Reshaping a nanobody for an OmpR/PhoB-type domain

A binder at this site must cover nonpolar side chains while also satisfying nearby arginines and exposed backbone groups, which lose their water when the interface closes. The target is an OmpR/PhoB-type domain-containing protein from Frankiaceae, and the binder is a nanobody. All structures and effects on binding here are a model's predictions, and none has been measured.

Target sequence: MHLDRASWEARADGRRLDLTYLEFEVLDFLVRSPGRVHSRAVLLRDVWGNQGEGGPVPGERSVDVLITRLRNKIGPGRRHEIETVRRVGYRYRPAEAAAQR

Starting nanobody: EVQLVESGGGLVQAGGSLRLSCAASGSIAGVLDIGWYRQAPGKQRVVVASILIGGILDYSNSVKGRFTISRDNAKNTVYLQMNSLKPEDTAVYYCWLLSSAGASYWGQGTQVTVSS

The two are predicted to dock like this:
């Protein structure tokens, strides 16, 4: 998984991913702290917070929507690297770390 | 249950424009997410543009600057203005929404074909 914020490009297995702005921001946020679980509230605050000005707070289910979109785009070989931690949130777990048992 | 009906697809030359419409059978005012997906032959269905709750607009990088999503809550309709179309934009375009209860609803799709 390769992200380049300067070019706004993300790649998986050499393939360029066509991510939306929010998909890129969520993915970048997760991969910067591998293994750390982020709650839906933290993701909303730290990723969506630059968008929400004086209006209603987006629902936490918007996070689930973005995660589903990301998993579909990165493909079946890597979708497990974005892990759901039930009742807590989401984390990025690189394949190298998963292989260490 | 919400029904979604797309219209406005068709054949257009590269560099041209189309406007897609999606009429919903119920209110779209409180939905968590509403927008457009597309599926090219042999590819996965992927998001193109969406409007999240709170009015936040989200575009794929490939369409940013060329496509504009908008909605009219009084008409329960969402639109996709597609400008500067490219052959790579050829796909079936689907309207989609995520209700406040977390249920997903899909339209039947409308074909967009961009000839070179």
């Amino acid at each position: 998984m390769h992200l380049d914020r300067a070019s706004w490009e993300a790649r998986a297995d050499g393939r360029r991913l066509d991510l939306t702005y929010l998909e890129f921001e969520v993915l970048d946020f997760l991969v910067r702290s591998p293994g750390r679980v982020h709650s839906r509230a933290v993701l909303l605050r730290d990723v969506w917070g630059n968008q929400g000005e004086g209006g209603p707070v987006p629902g936490e289910r918007s996070v689930d929507v973005l995660i589903t979109r990301l998993r579909n785009k990165i493909g079946p070989g890597r979708r497990h690297e974005i892990e759901t931690v039930r009742r807590v949130g989401y984390r990025y777990r690189p394949a190298e770390a998963a292989a260490q048992r | 249950e919400v029904q979604l009906v797309e219209s406005g697809g068709g054949l257009v030359q590269a560099g041209g424009s189309l406007r897609l419409s999606c009429a919903a059978s119920g209110s779209i005012a409180g939905v968590l997410d509403i927008g457009w997906y597309r599926q090219a032959p042999g590819k996965q269905r992927v998001v193109v543009a969406s409007i999240l709750i709170g009015g936040i607009l989200d575009y794929s990088n490939s369409v940013k600057g060329r496509f504009t999503i908008s909605r009219d809550n009084a008409k329960n309709t969402v639109y996709l203005q597609m400008n500067s179309l490219k052959p790579e934009d050829t796909a079936v375009y689907y309207c989609w929404l995520l209700s406040s209860a977390g249920a997903s609803y899909w339209g039947q799709g409308t074909q967009v074909t961009v000839s070179s």

Residues are numbered sequentially along each chain, without an antibody scheme. At the start, the binder's CDR2 lies against target L22, W48, Q51 and P58, with binder D58 hydrogen bonding to target T20 and the backbone of Y21 and L22. Binder D33 and D58 form salt bridges with target R69, and CDR3 rests on target V65. Each candidate carries replacements in the binder and is compared with the parent sequence, the best design so far.

The first candidate, I53E in CDR2, ranks better. Isoleucine packed against target P58, whereas glutamate hydrogen bonds to the backbone of target G59, and binder I56 shifts from target Q51 to P58. A polar group plausibly suits this loop's exposed backbone, especially with a neighbor covering the proline. I53E enters the parent sequence.

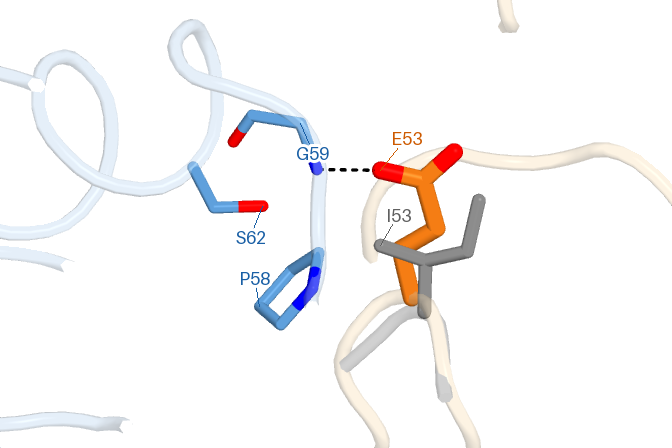
I53E near target P58, G59 and S62, with the old side chain gray, the new one orange and target residues blue. Only one of the repeated predictions is pictured each time, with dashes for its possible hydrogen bonds; the description keeps to bonds found in a majority of the models.

G102K in CDR3 is predicted to weaken binding. Glycine only grazed target R61, and with lysine the model cannot place the binder reliably. A positive charge beside an arginine may be unwelcome, or the loop may need glycine's flexibility. The parent sequence stands.

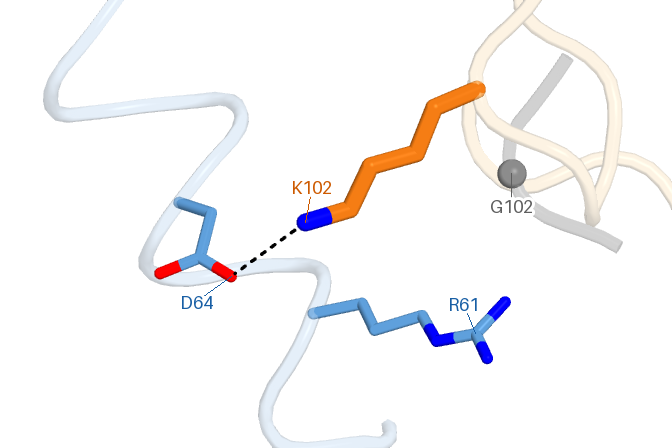
G102K near target R61 and D64.

L32F/L52Y brings a large predicted gain. In CDR1, phenylalanine packs on target R61 as leucine did. In CDR2, leucine lay against target L66, while tyrosine spans L22, S62, V65 and L66 and hydrogen bonds to R69. Binder Y37 also bonds to that arginine, though binder D33 and D58 lose their salt bridges. Tyrosine seems suited to a nonpolar patch with a polar edge, but its share cannot be separated from phenylalanine's. Both are carried forward.

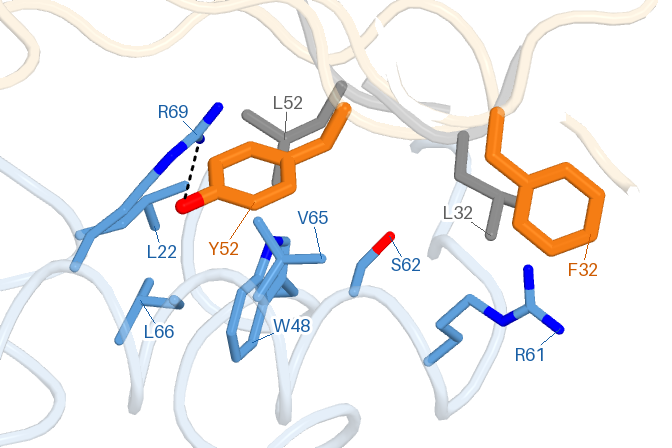
L32F/L52Y among target L22, R61, V65, L66 and R69.

F32E/G35E/I56V/L98K ranks far worse and is dropped. Binder F32 and L98 both packed on target R61, G35 sat at the edge of target R69, and I56 covered target W48 and P56 to P58. No dependable complex emerges afterward. Adding charges at a packed surface while trimming I56 could be costly, but no single replacement can be blamed.

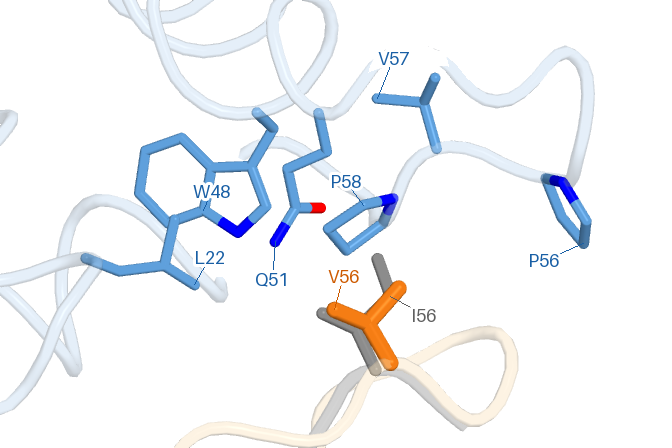
I56V near target W48, P56, V57 and P58.

With I56D/Y59L, the nanobody is much less likely to bind, by the model, and its placement is uncertain. Aspartate would bring charge to the nonpolar patch that isoleucine covered. Binder Y59 bonded to target Y21 through its backbone, which leucine could also do, so any effect there is harder to explain. Neither is kept.

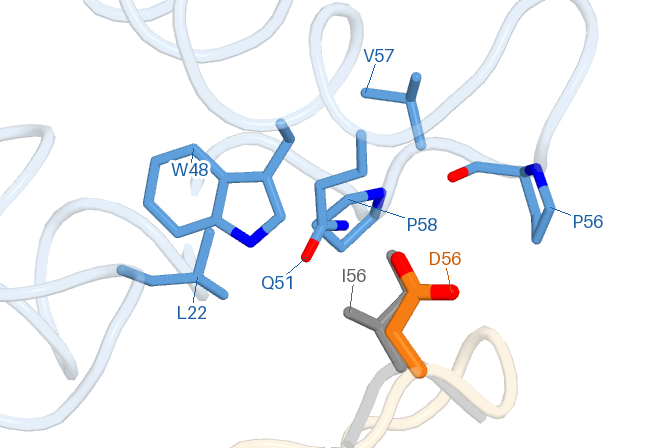
I56D laid onto the parent's pose, near target W48, P56, V57 and P58.

I34V/Y52L gives a predicted loss. Binder I34 only brushed target R69, and valine makes no consistent contact. Leucine at 52 gives up tyrosine's broad packing and hydrogen bond, merely skimming target L22, W48 and R69. That looks the likelier cause, although I34V may contribute. The parent sequence is unchanged.

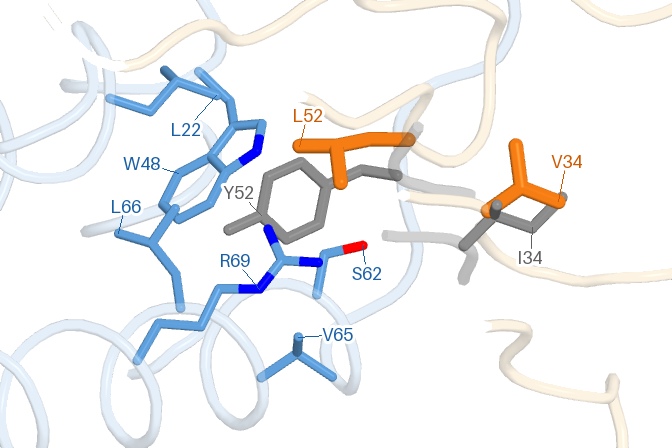
I34V/Y52L near target L22, W48, V65, L66 and R69.

D58N alone is predicted to weaken binding sharply, and is discarded. Aspartate bonded to target T20 and the backbone of Y21 and L22, where a helix begins; with asparagine, no reliable arrangement is found. The first turn of a helix exposes backbone NH groups that favor a negative partner, which may be why a neutral amide of similar size falls short.

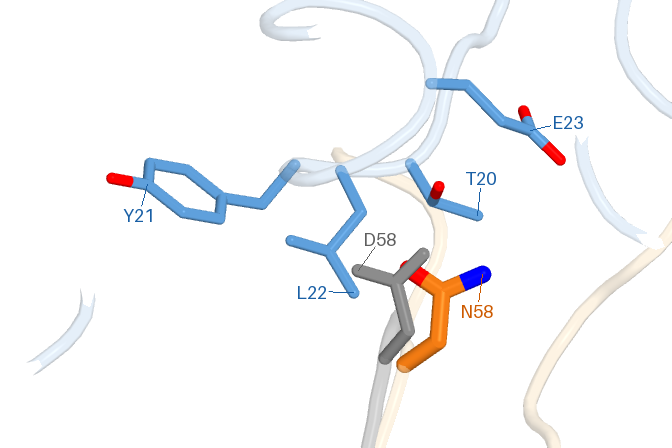
D58N laid onto the parent's pose, beside target T20, Y21, L22 and E23.

G54K in CDR2 makes binding more likely, by the model. Glycine hardly reached target P56, but lysine hydrogen bonds to the backbone of target V57. Its long side chain apparently finds an available carbonyl in that loop. K54 joins the parent sequence.

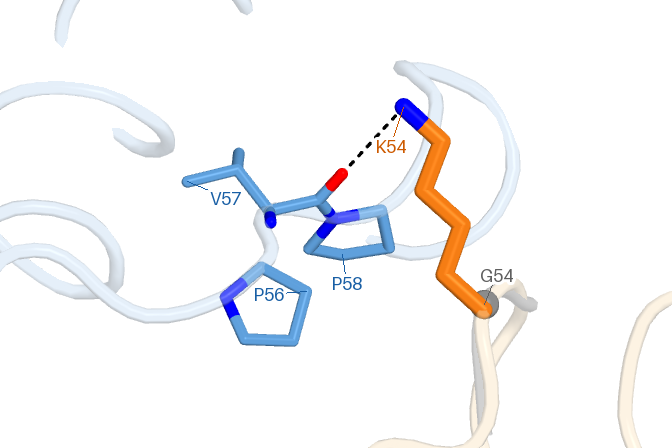
G54K beside target P56, V57 and P58.

I56F/S104E leaves the ranking about level. Phenylalanine keeps isoleucine's packing on target W48, V57 and P58 but not P56, and position 104 in CDR3 has no steady contact before or after. Binder F32 gains target G59 and S62, while binder K54 loses its hydrogen bond, so the changes may cancel. The pair is not adopted here.

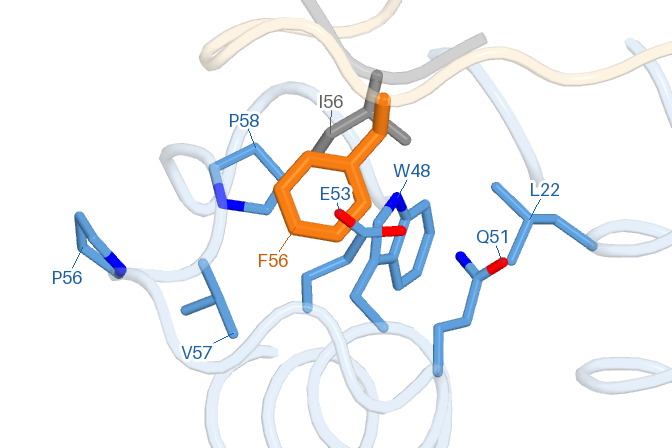
I56F near target W48, P56, V57 and P58.

D58W produces a large predicted loss, and the parent sequence stays. The model no longer settles on a complex. Tryptophan is bulky and cannot accept the hydrogen bonds that aspartate took from the start of the target helix, which likely explains the result.

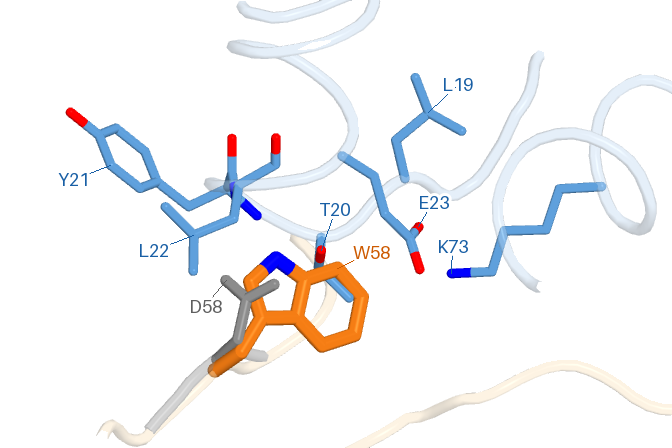
D58W laid onto the parent's pose, beside target T20, Y21, L22 and E23.

D33E/K54G/I56F/S104E is predicted to strengthen binding. Binder D33 bonded to target S62, whereas the longer glutamate forms a salt bridge with target R69. Binder E104 now pairs with target R61, and F56 sits on target Y21, L22 and Q51 instead of isoleucine's patch around W48 and the loop. Restoring glycine at 54 gives up the bond to target V57, and framework bonds to target N72 and K73 disappear. Since I56F/S104E was neutral, the gain seems to need D33E, K54G or both, perhaps by letting acids meet both arginines. The whole set passes into the parent sequence.

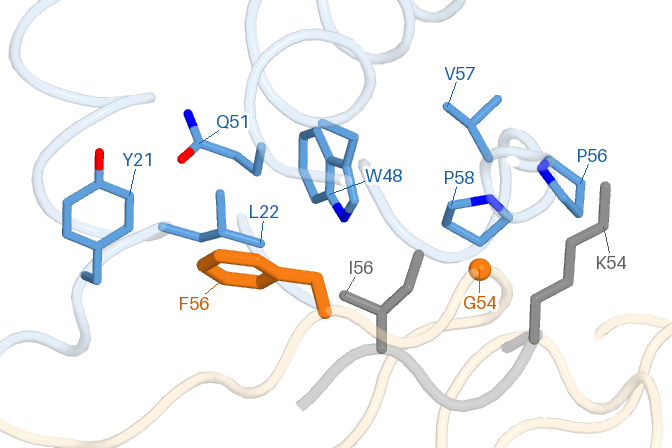
I56F and K54G near target Y21, L22, W48, Q51, P56 and V57.

Y52T/F56W/D58E/L98Y ranks much worse and is set aside, with no trustworthy placement. Threonine removes the ring that covered target L22 and W48, glutamate lengthens the acid at the helix start, and larger rings replace binder F56 and L98, the latter packed on target R61, S62 and V65. Any of these could spoil the fit.

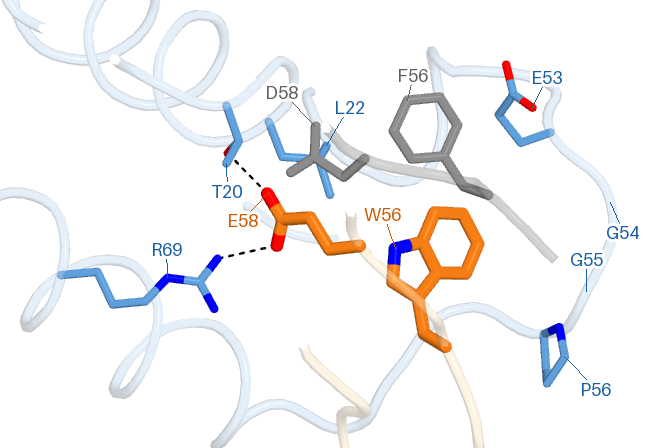
D58E and F56W near target T20, L22, P56 and R69.

F32L/Y52L is less likely to bind, by the model, so the aromatic residues stay. Leucine at 32 keeps target R61 but loses P58 and G59. Leucine at 52 still packs on target L22 and W48 but cannot hydrogen bond to R69. The result supports the aromatic pair without showing which member matters more.

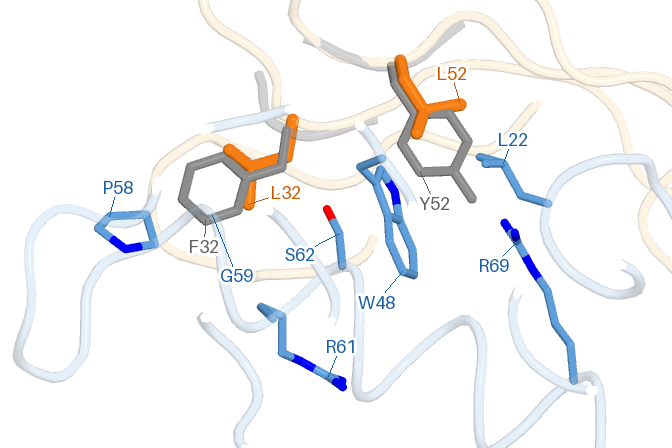
F32L/Y52L among target L22, W48, P58, G59, R61 and R69.

For G54Y/D58N the predicted loss is large, and neither is retained. Tyrosine packs on target P56, which glycine scarcely touched, and asparagine keeps aspartate's contacts with target T20, Y21 and L22. The contacts therefore do not explain the drop. Given the earlier result for D58N alone, the missing charge is a reasonable suspect.

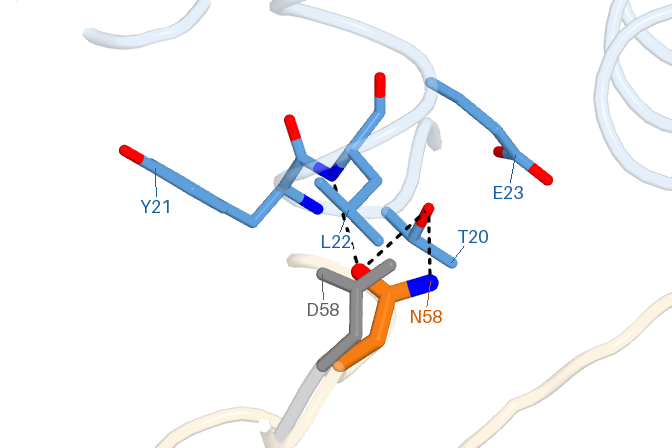
D58N beside target T20, Y21, L22 and E23.

D58E/Y59F/G102P/E104A ranks far below the parent sequence, which stands, and yields no reliable complex. Alanine removes the salt bridge with target R61, and proline constrains the backbone where glycine bonded to that arginine. Phenylalanine could in principle keep binder Y59's backbone bond, while glutamate may be too long for the helix start. Their effects cannot be separated.

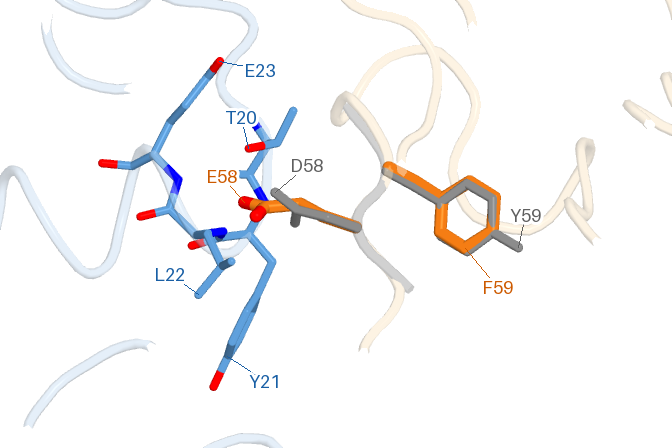
D58E/Y59F laid onto the parent's pose, beside target T20, Y21, L22 and E23.

Y52L/G102Y is predicted to weaken binding greatly and is rejected. Leucine packs on target L22 and P58, without tyrosine's contacts to W48 and R69. At 102, ring packing on target R61 replaces a backbone hydrogen bond. Binder E104 loses its salt bridge and L98 leaves target S62 and V65, suggesting that the added bulk displaces CDR3.

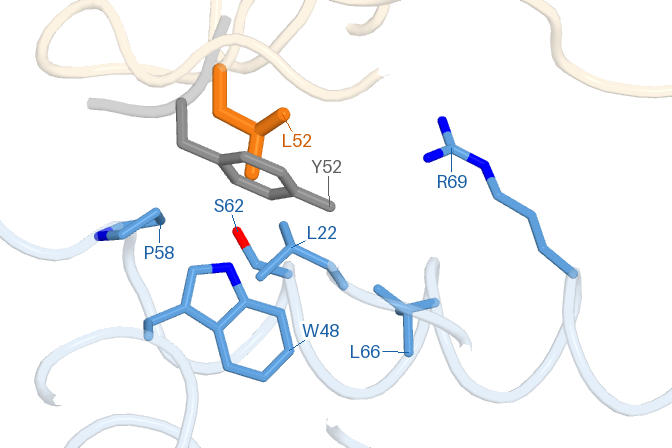
Y52L among target L22, W48, P58 and R69.

Y52E on its own ranks far worse and is not kept. Of tyrosine's contacts with target L22, W48 and R69, glutamate retains only L22, and it forms no salt bridge with the arginine. An acid is probably a poor cover for this largely nonpolar patch.

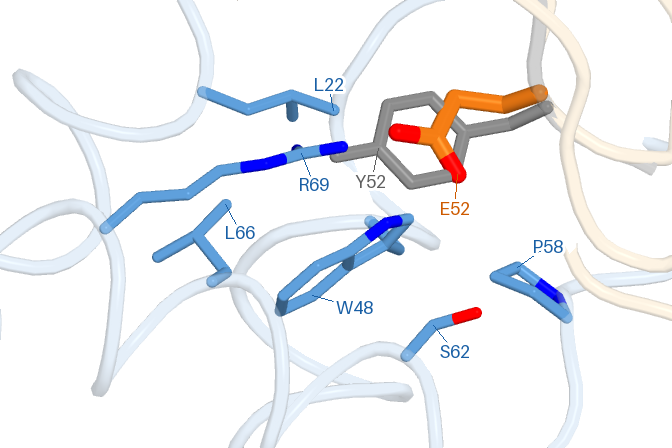
Y52E among target L22, W48, P58 and R69.

The best design overall comes from the D33E/K54G/I56F/S104E candidate. It differs from the start by L32F/D33E/L52Y/I53E/I56F/S104E, ranks far better, and has a confidently modelled interface.

Final nanobody: EVQLVESGGGLVQAGGSLRLSCAASGSIAGVFEIGWYRQAPGKQRVVVASIYEGGFLDYSNSVKGRFTISRDNAKNTVYLQMNSLKPEDTAVYYCWLLSSAGAEYWGQGTQVTVSS

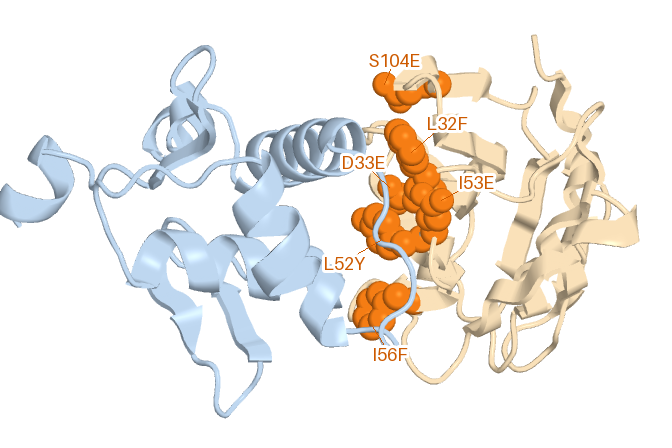
The final complex, with the target pale blue, the binder pale orange and side chains that differ from the start as orange spheres.

For this target, the predictions most clearly favor aspartate at binder 58, facing the helix start at target T20 to L22, and tyrosine at 52, covering target L22 and W48 while bonding to R69. They also favor a sizable nonpolar residue at 56, phenylalanine at 32 against target P58 to R61, and acids at 33 and 104 opposite target R69 and R61, though these were judged only in combinations. Glutamate at 53 helps beside the target loop. Binder W96 and L98 cover target V65, and binder Y59, N61 and S62 hold the stretch from target D18 to Y21, largely through backbone bonds.

The predictions disfavor neutralizing or enlarging binder D58, exchanging Y52 for a smaller or acidic residue, and replacing G102. Charge appears useful opposite an arginine or exposed backbone, and risky where the target presents a nonpolar surface.